How does a small protein grip a site where rings and charges lie side by side? The target, a glutaredoxin domain-containing protein from Mucorales, presents tyrosines, a proline and a cysteine, bordered by lysine, arginine and aspartate. A binder has to cover nonpolar surface while compensating any polar group that it takes away from water. Every structure and every change in binding described here is a computer prediction, and none has been measured.

The target's sequence is: MAQVQELVEKIINENKVAVFSKSYCPYCKRAKDVLKKLGVEFFVIELDNEANGAAIQDYLQQKTGQRTVPNIFINQKHIGGCDDLLSAERSGALQKALA

We start from this 67-residue minibinder: SSLLEFFDEDFLRETVEKFINKGMSLEEIIEKFKEFFLDYADDGEIDEEELEELLKRIRDVYEELAN

Here is the predicted structure of the unmutated complex.
Amino acid sequence: MAQVQELVEKIINENKVAVFSKSYCPYCKRAKDVLKKLGVEFFVIELDNEANGAAIQDYLQQKTGQRTVPNIFINQKHIGGCDDLLSAERSGALQKALA
Amino acid sequence: SSLLEFFDEDFLRETVEKFINKGMSLEEIIEKFKEFFLDYADDGEIDEEELEELLKRIRDVYEELAN
Repeated sequence: MAQVQELVEKIINENKVAVFSKSYCPYCKRAKDVLKKLGVEFFVIELDNEANGAAIQDYLQQKTGQRTVPNIFINQKHIGGCDDLLSAERSGALQKALA
Repeated sequence: SSLLEFFDEDFLRETVEKFINKGMSLEEIIEKFKEFFLDYADDGEIDEEELEELLKRIRDVYEELAN
């Protein structure tokens, strides 16, 4: 847990946009496509390729209340999943957060 | 029924092909998808029938790509 906590917090703190993802998740692809369209640099970790991927999901659930992917952070703030990202884009909140 | 809509045929084909190219067996691919759906099973939001239909589609795609 401590190693996973350090890793997750490092990813969130060192990257303006951090996406916790699974490579076979269609909503993860959709979220990444939105960020690519906006021209935003973002960090992705594919949890299905990580030996400690399940532990990372457990920590994210503890930290945010969300275990599902995509799990998205912008400016160290938890945005949520794909629907939350799309909602923030529609409202202009995403653009403001990225500014 | 709504979860099957996440996995359109083109996405499944692309995904299964990637797993085959990594050397995964059909059984390993199926277990990976079962693990994914555990995250969505908490309230009974995932029907066993929906899971079995997805696994059938994965098997069908695997057979097409393996031939």

The binder meets the target with an opening loop and two helices. The loop lies against target P26 and Y27, both helices gather around target Y24, and the second reaches toward target R67, T68 and V69. Each variant is made from, and compared with, the best design so far, which we call the template.

We begin with the swaps F11S and K32Y. In the first helix, binder F11 touches target Y24, C25, P26 and K29; in the second, K32 lies against target Y24 and shares a backbone hydrogen bond with it. The variant ranks lower. It cannot be placed reliably on the target, and we cannot tell which swap is responsible.

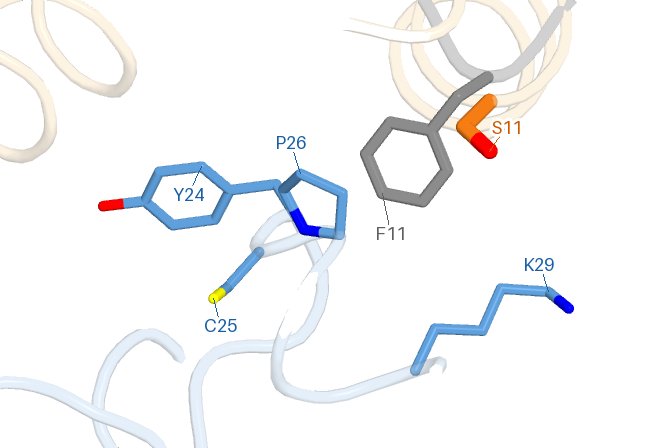
F11S laid onto the template's pose, with the old side chain gray, the new one orange, and target Y24, C25, P26 and K29 blue. Only one of the repeated predictions is pictured each time, with dashes for its possible hydrogen bonds; the text follows the consensus of the predictions, so the two can differ.

Next comes D39N, in the second helix, where the aspartate forms salt bridges with target K22 and R67 and a hydrogen bond with Q57. This swap is expected to reduce affinity, and no dependable binding geometry emerges. Asparagine has much the same shape without the charge, so the charge probably matters.

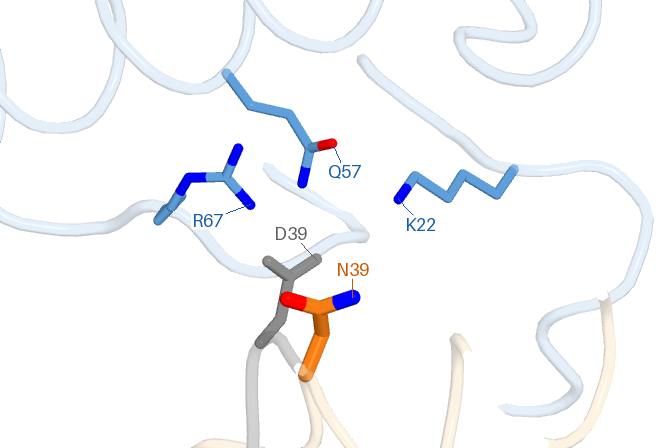
D39N beside target K22, Q57 and R67.

Now pair F11M with Y40N. Binder F11 covers the patch around target P26, while Y40, in the second helix, rests on target T68 and hydrogen-bonds to the backbone of V69. The pair ranks lower, with its placement uncertain. Asparagine may be too short to stand in for tyrosine, though the methionine could also contribute.

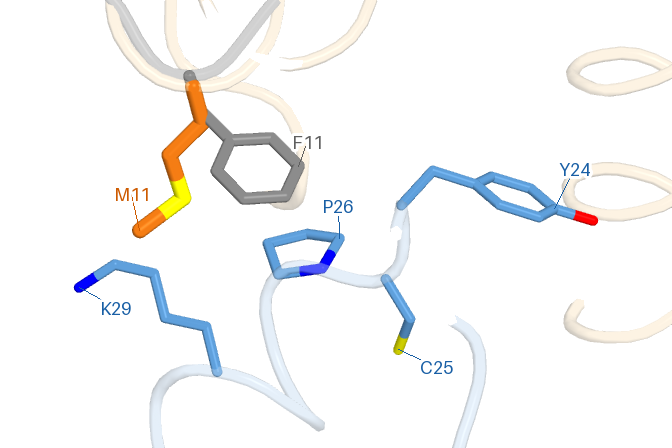
F11M laid onto the template's pose, near target Y24, C25, P26 and K29.

F11A cuts that same phenylalanine back to a methyl group, while F33Y adds a hydroxyl to a second-helix ring touching target Y24. The ranking is about level, so the template stays. The binder shifts: A11 still reaches target P26 and K29, Y33 hydrogen-bonds to the backbone of target Y24, and F6 leaves target P26 and picks up D83 and L86. These gains may offset the missing ring.

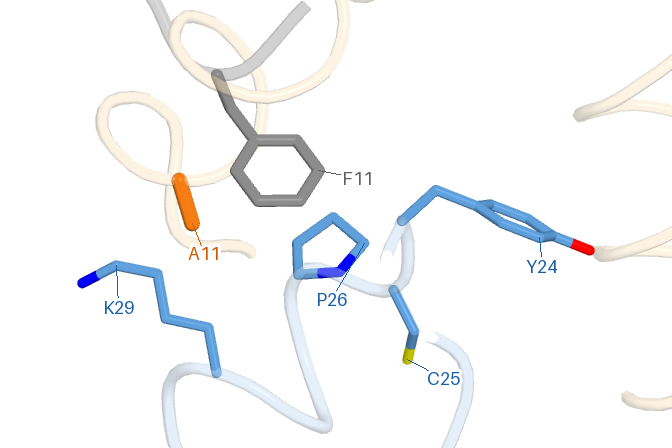
F11A with target Y24, C25, P26 and K29.

In the opening loop, binder F6 leans on target P26 and Y27. What does F6V do? It ranks about the same and is not kept. Its position on the target is too uncertain for a structural explanation.

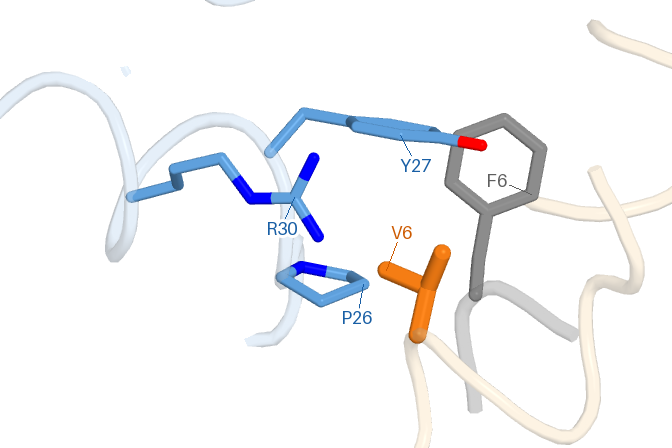
F6V near target P26, Y27 and R30.

F6A trims the same side chain, against target P26 and Y27, further still. This variant ranks higher and becomes the template. Alanine keeps both contacts, and binder F36 gains one with target K22. A methyl group seems sufficient here, and may fit more easily than a ring or a branched valine.

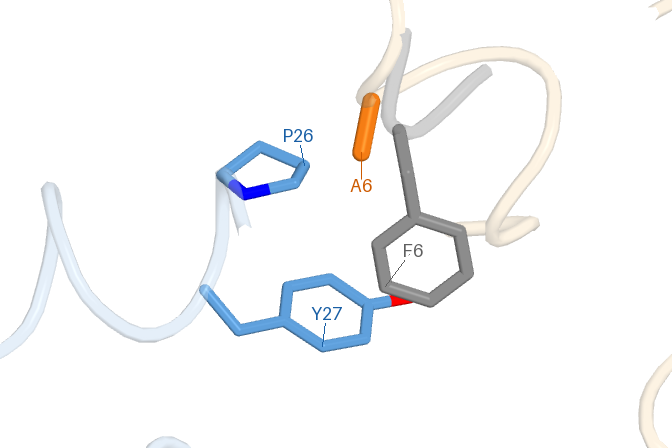
F6A against target P26 and Y27.

On that background come S2N and F36L. Binder S2 only grazes target Y27, while F36, in the second helix, contacts target K22, Y24 and C25. Together the swaps are expected to enhance affinity greatly, and both are carried forward. N2 makes a backbone hydrogen bond with target Y27, and L36 stays on target Y24 and C25. Binder K32 now shows its backbone hydrogen bond to target Y24 along with a salt bridge to D48. Leucine may let the helix settle more snugly, but neither swap can be credited alone.

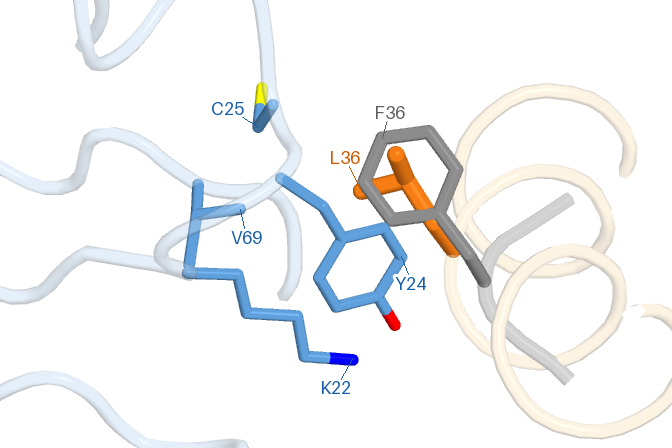
F36L among target K22, Y24, C25 and V69.

Take F11V with Y40E. In this template, binder F11 touches target Y24 and P26, and Y40 meets target Y27, T68 and the backbone of V69. The variant ranks far lower and has no trustworthy placement. Putting a charge where a ring was tucked in is plausibly costly, and valine is also a poor helix former.

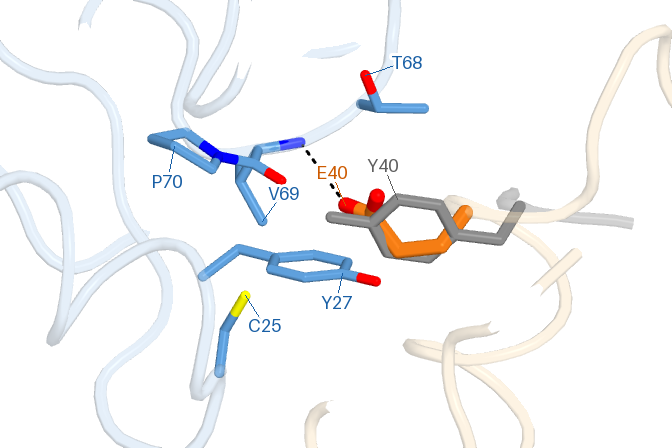
Y40E with target C25, Y27, T68, V69 and P70.

S1M changes the binder's first residue, which has no lasting contact, and D39E lengthens the acid that engages target Q57 and R67. A large drop in affinity is expected. M1 reaches target Y27 and R30, and E39 pairs with target K22 and R67, but the bond to Q57 disappears, as do the contacts of binder K32 with target D48 and binder D43 with target T68. If the glutamate is responsible, reach matters here as well as charge.

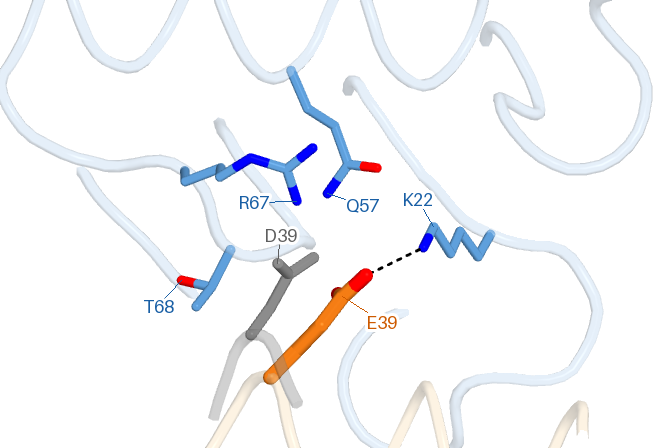
D39E among target K22, Q57, R67 and T68.

K32I replaces the lysine that spans target Y24 and D48. This one ranks much lower. Isoleucine still touches Y24, but the backbone hydrogen bond and salt bridge are gone, and binder F33 loses that tyrosine. A short, branched side chain may disturb how this helix sits around the ring.

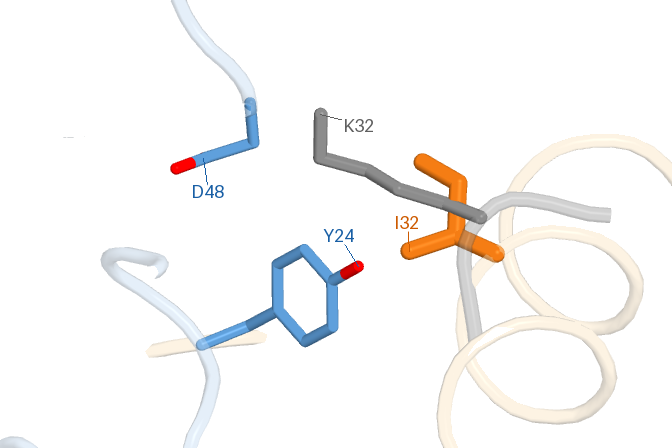
K32I with target Y24 and D48.

Next door, F33I changes another binder residue in contact with target Y24. The swap is expected to reduce affinity sharply. I33 keeps the contact, but binder K32 parts from target D48 and binder D43 from target T68. Perhaps a flat ring supports the helix in a way that isoleucine cannot.

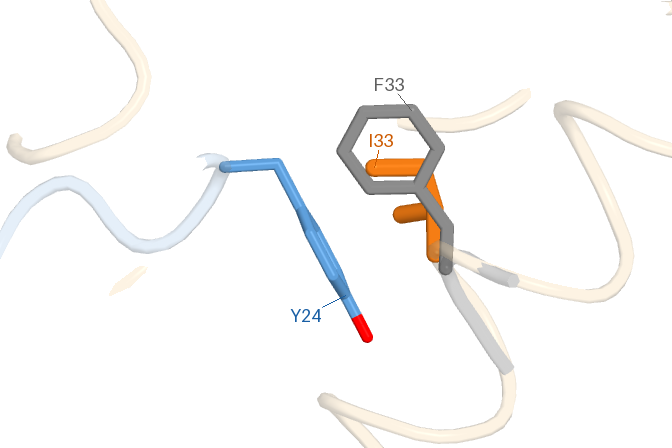
F33I beside target Y24.

Binder F19 approaches target Y24 from the first helix, and F19Y gives it a hydroxyl. The result ranks far below the template. Y19 still touches the tyrosine, and binder K32 merely fits less closely against target D48, so the contacts explain little. Burying a hydroxyl without a partner is one possible cost.

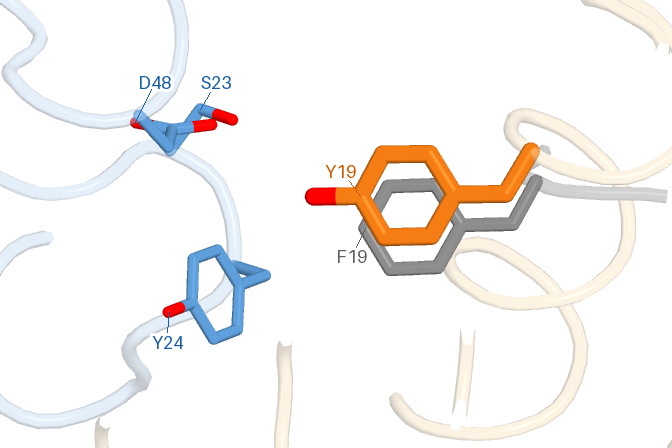
F19Y near target S23, Y24 and D48.

Consider L3Y with E35Q. In the loop, binder L3 lies along target Y27 with a backbone hydrogen bond; in the second helix, E35 just brushes target K22 and Y24. The pair ranks far lower. Y3 preserves the loop's contacts, Q35 has no persistent partner, and binder K32 loses target D48, although D39 gains a salt bridge to target K22. Either extra bulk in the loop or less negative charge near that lysine could be at fault.

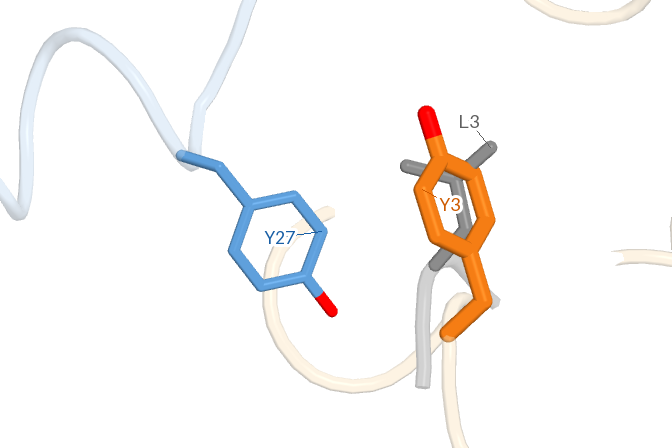
L3Y against target Y27.

S1M returns, now with E35V, changing the unengaged first residue and the glutamate at the fringe of target K22 and Y24. These swaps are expected to reduce affinity. M1 forms backbone hydrogen bonds with target Y27 and D83, and V35 remains marginal, while binder A6 loses target P26 and binder K32 loses target D48. The new bonds at the tip may come at the price of displacing the loop.

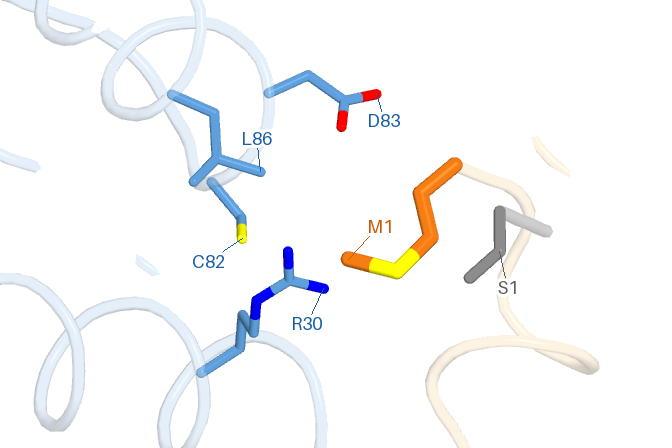
S1M with target R30, C82, D83 and L86.

F7M puts a flexible chain in place of the loop ring that rests on target P26. It ranks lower. Methionine still reaches the proline, though binder K32 separates from target D48. Aromatic faces stack well on proline, and methionine probably imitates that imperfectly.

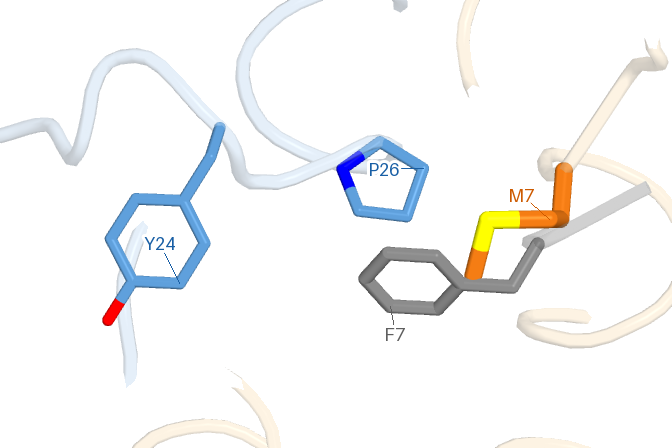
F7M near target Y24 and P26.

With Y40Q we change only the binder tyrosine that meets target Y27, T68 and V69. Affinity is expected to fall. Glutamine keeps T68 and the hydrogen bond to the V69 backbone, but gives up Y27, and binder D39 rearranges its contacts with target K22 and R67. This suggests that the ring contributes something beyond holding a hydrogen-bonding group in place.

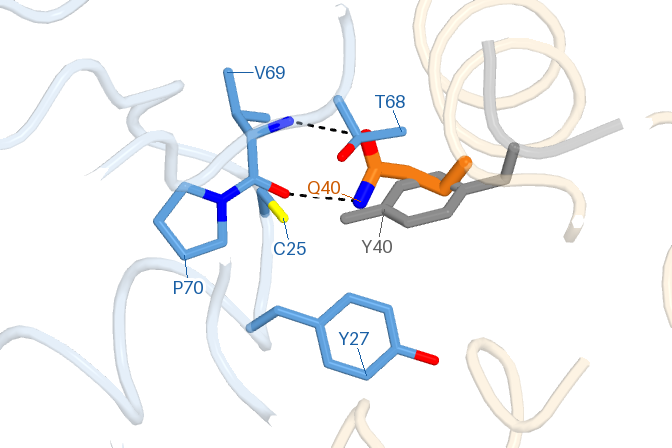
Y40Q among target C25, Y27, T68, V69 and P70.

F11P places proline in the first helix, where phenylalanine touches target Y24 and P26. The variant ranks far lower, with no reliable bound arrangement. Since alanine is tolerated here, at least alongside F33Y in the starting design, the likely trouble is proline's disruption of the helix.

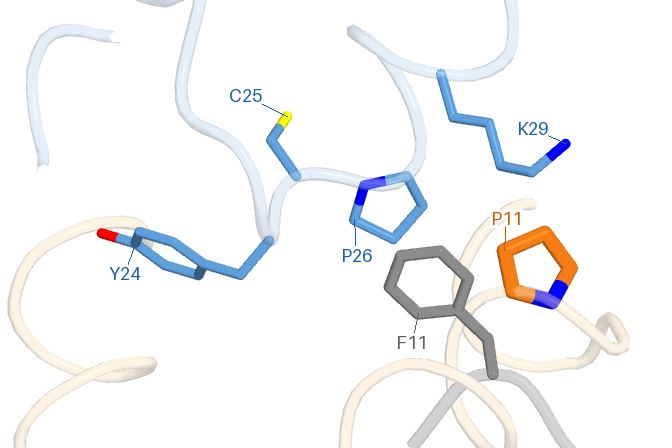
F11P with target Y24, C25, P26 and K29.

Now combine A6S and E45D. Binder A6 sits against target P26 and Y27, and E45, in a later loop, skims target Y27. The combination is expected to reduce affinity substantially. S6 keeps its contacts, D45 holds none consistently, and binder K32 and D43 lose target D48 and T68, respectively. A hydroxyl on a nonpolar patch or a shortened acid could each contribute.

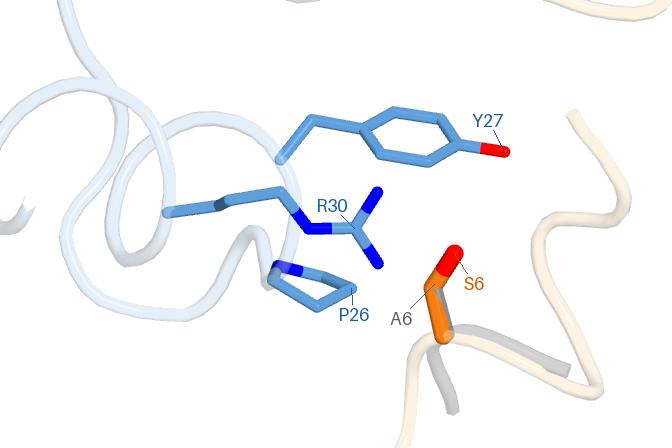
A6S near target P26, Y27 and R30.

T15Q lengthens a first-helix residue that touches target Y24. It ranks higher and becomes the template. Glutamine keeps that contact and no new one appears, so the reason is unclear, although it generally suits a helix better than threonine does. Notice that binder K32 loses its salt bridge to target D48 here too, so that loss alone is unlikely to explain the lower-ranking variants.

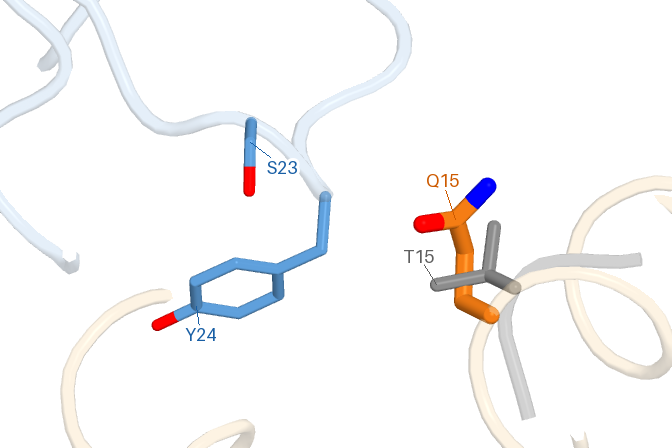
T15Q beside target S23 and Y24.

The best design overall carries S2N, F6A, T15Q and F36L. It ranks far higher than the start, and its interface is predicted with confidence.

Its sequence is: SNLLEAFDEDFLREQVEKFINKGMSLEEIIEKFKELFLDYADDGEIDEEELEELLKRIRDVYEELAN

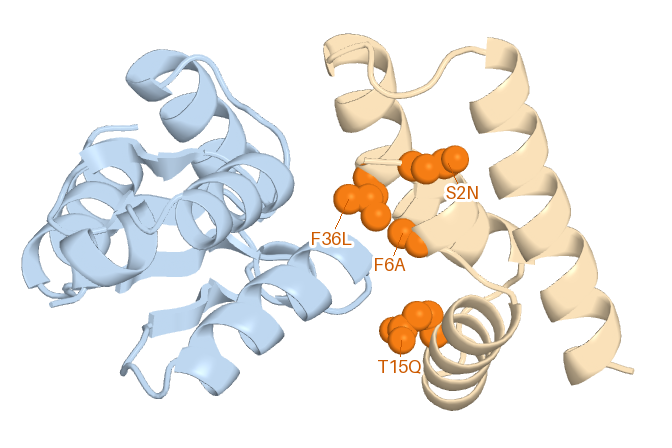
The whole final complex, with the target pale blue, the binder pale orange, and the side chains that differ from the start as orange spheres.

So what does this target want? The predictions favor a close enclosure of target Y24, built from binder F11, Q15, F19, K32, F33 and L36. They prefer phenylalanine to tyrosine at 19 and to isoleucine at 33, lysine to isoleucine at 32, and glutamine to threonine at 15. Leucine at 36 is favored in company with asparagine at 2. Over target P26 and Y27, they favor a small alanine at binder position 6 and an aromatic ring at 7, with L3 lying along the tyrosine. At the polar edge, they favor aspartate at binder position 39, facing target Q57 and R67, and tyrosine at 40, offering both a ring and a hydrogen bond to the target's backbone.

They disfavor proline at 11, a neutral amide at 39 and loss of the ring at 40. They also warn against judging a swap by the contacts it keeps or adds, since a side chain can touch the same target residue and still be expected to bind much more weakly.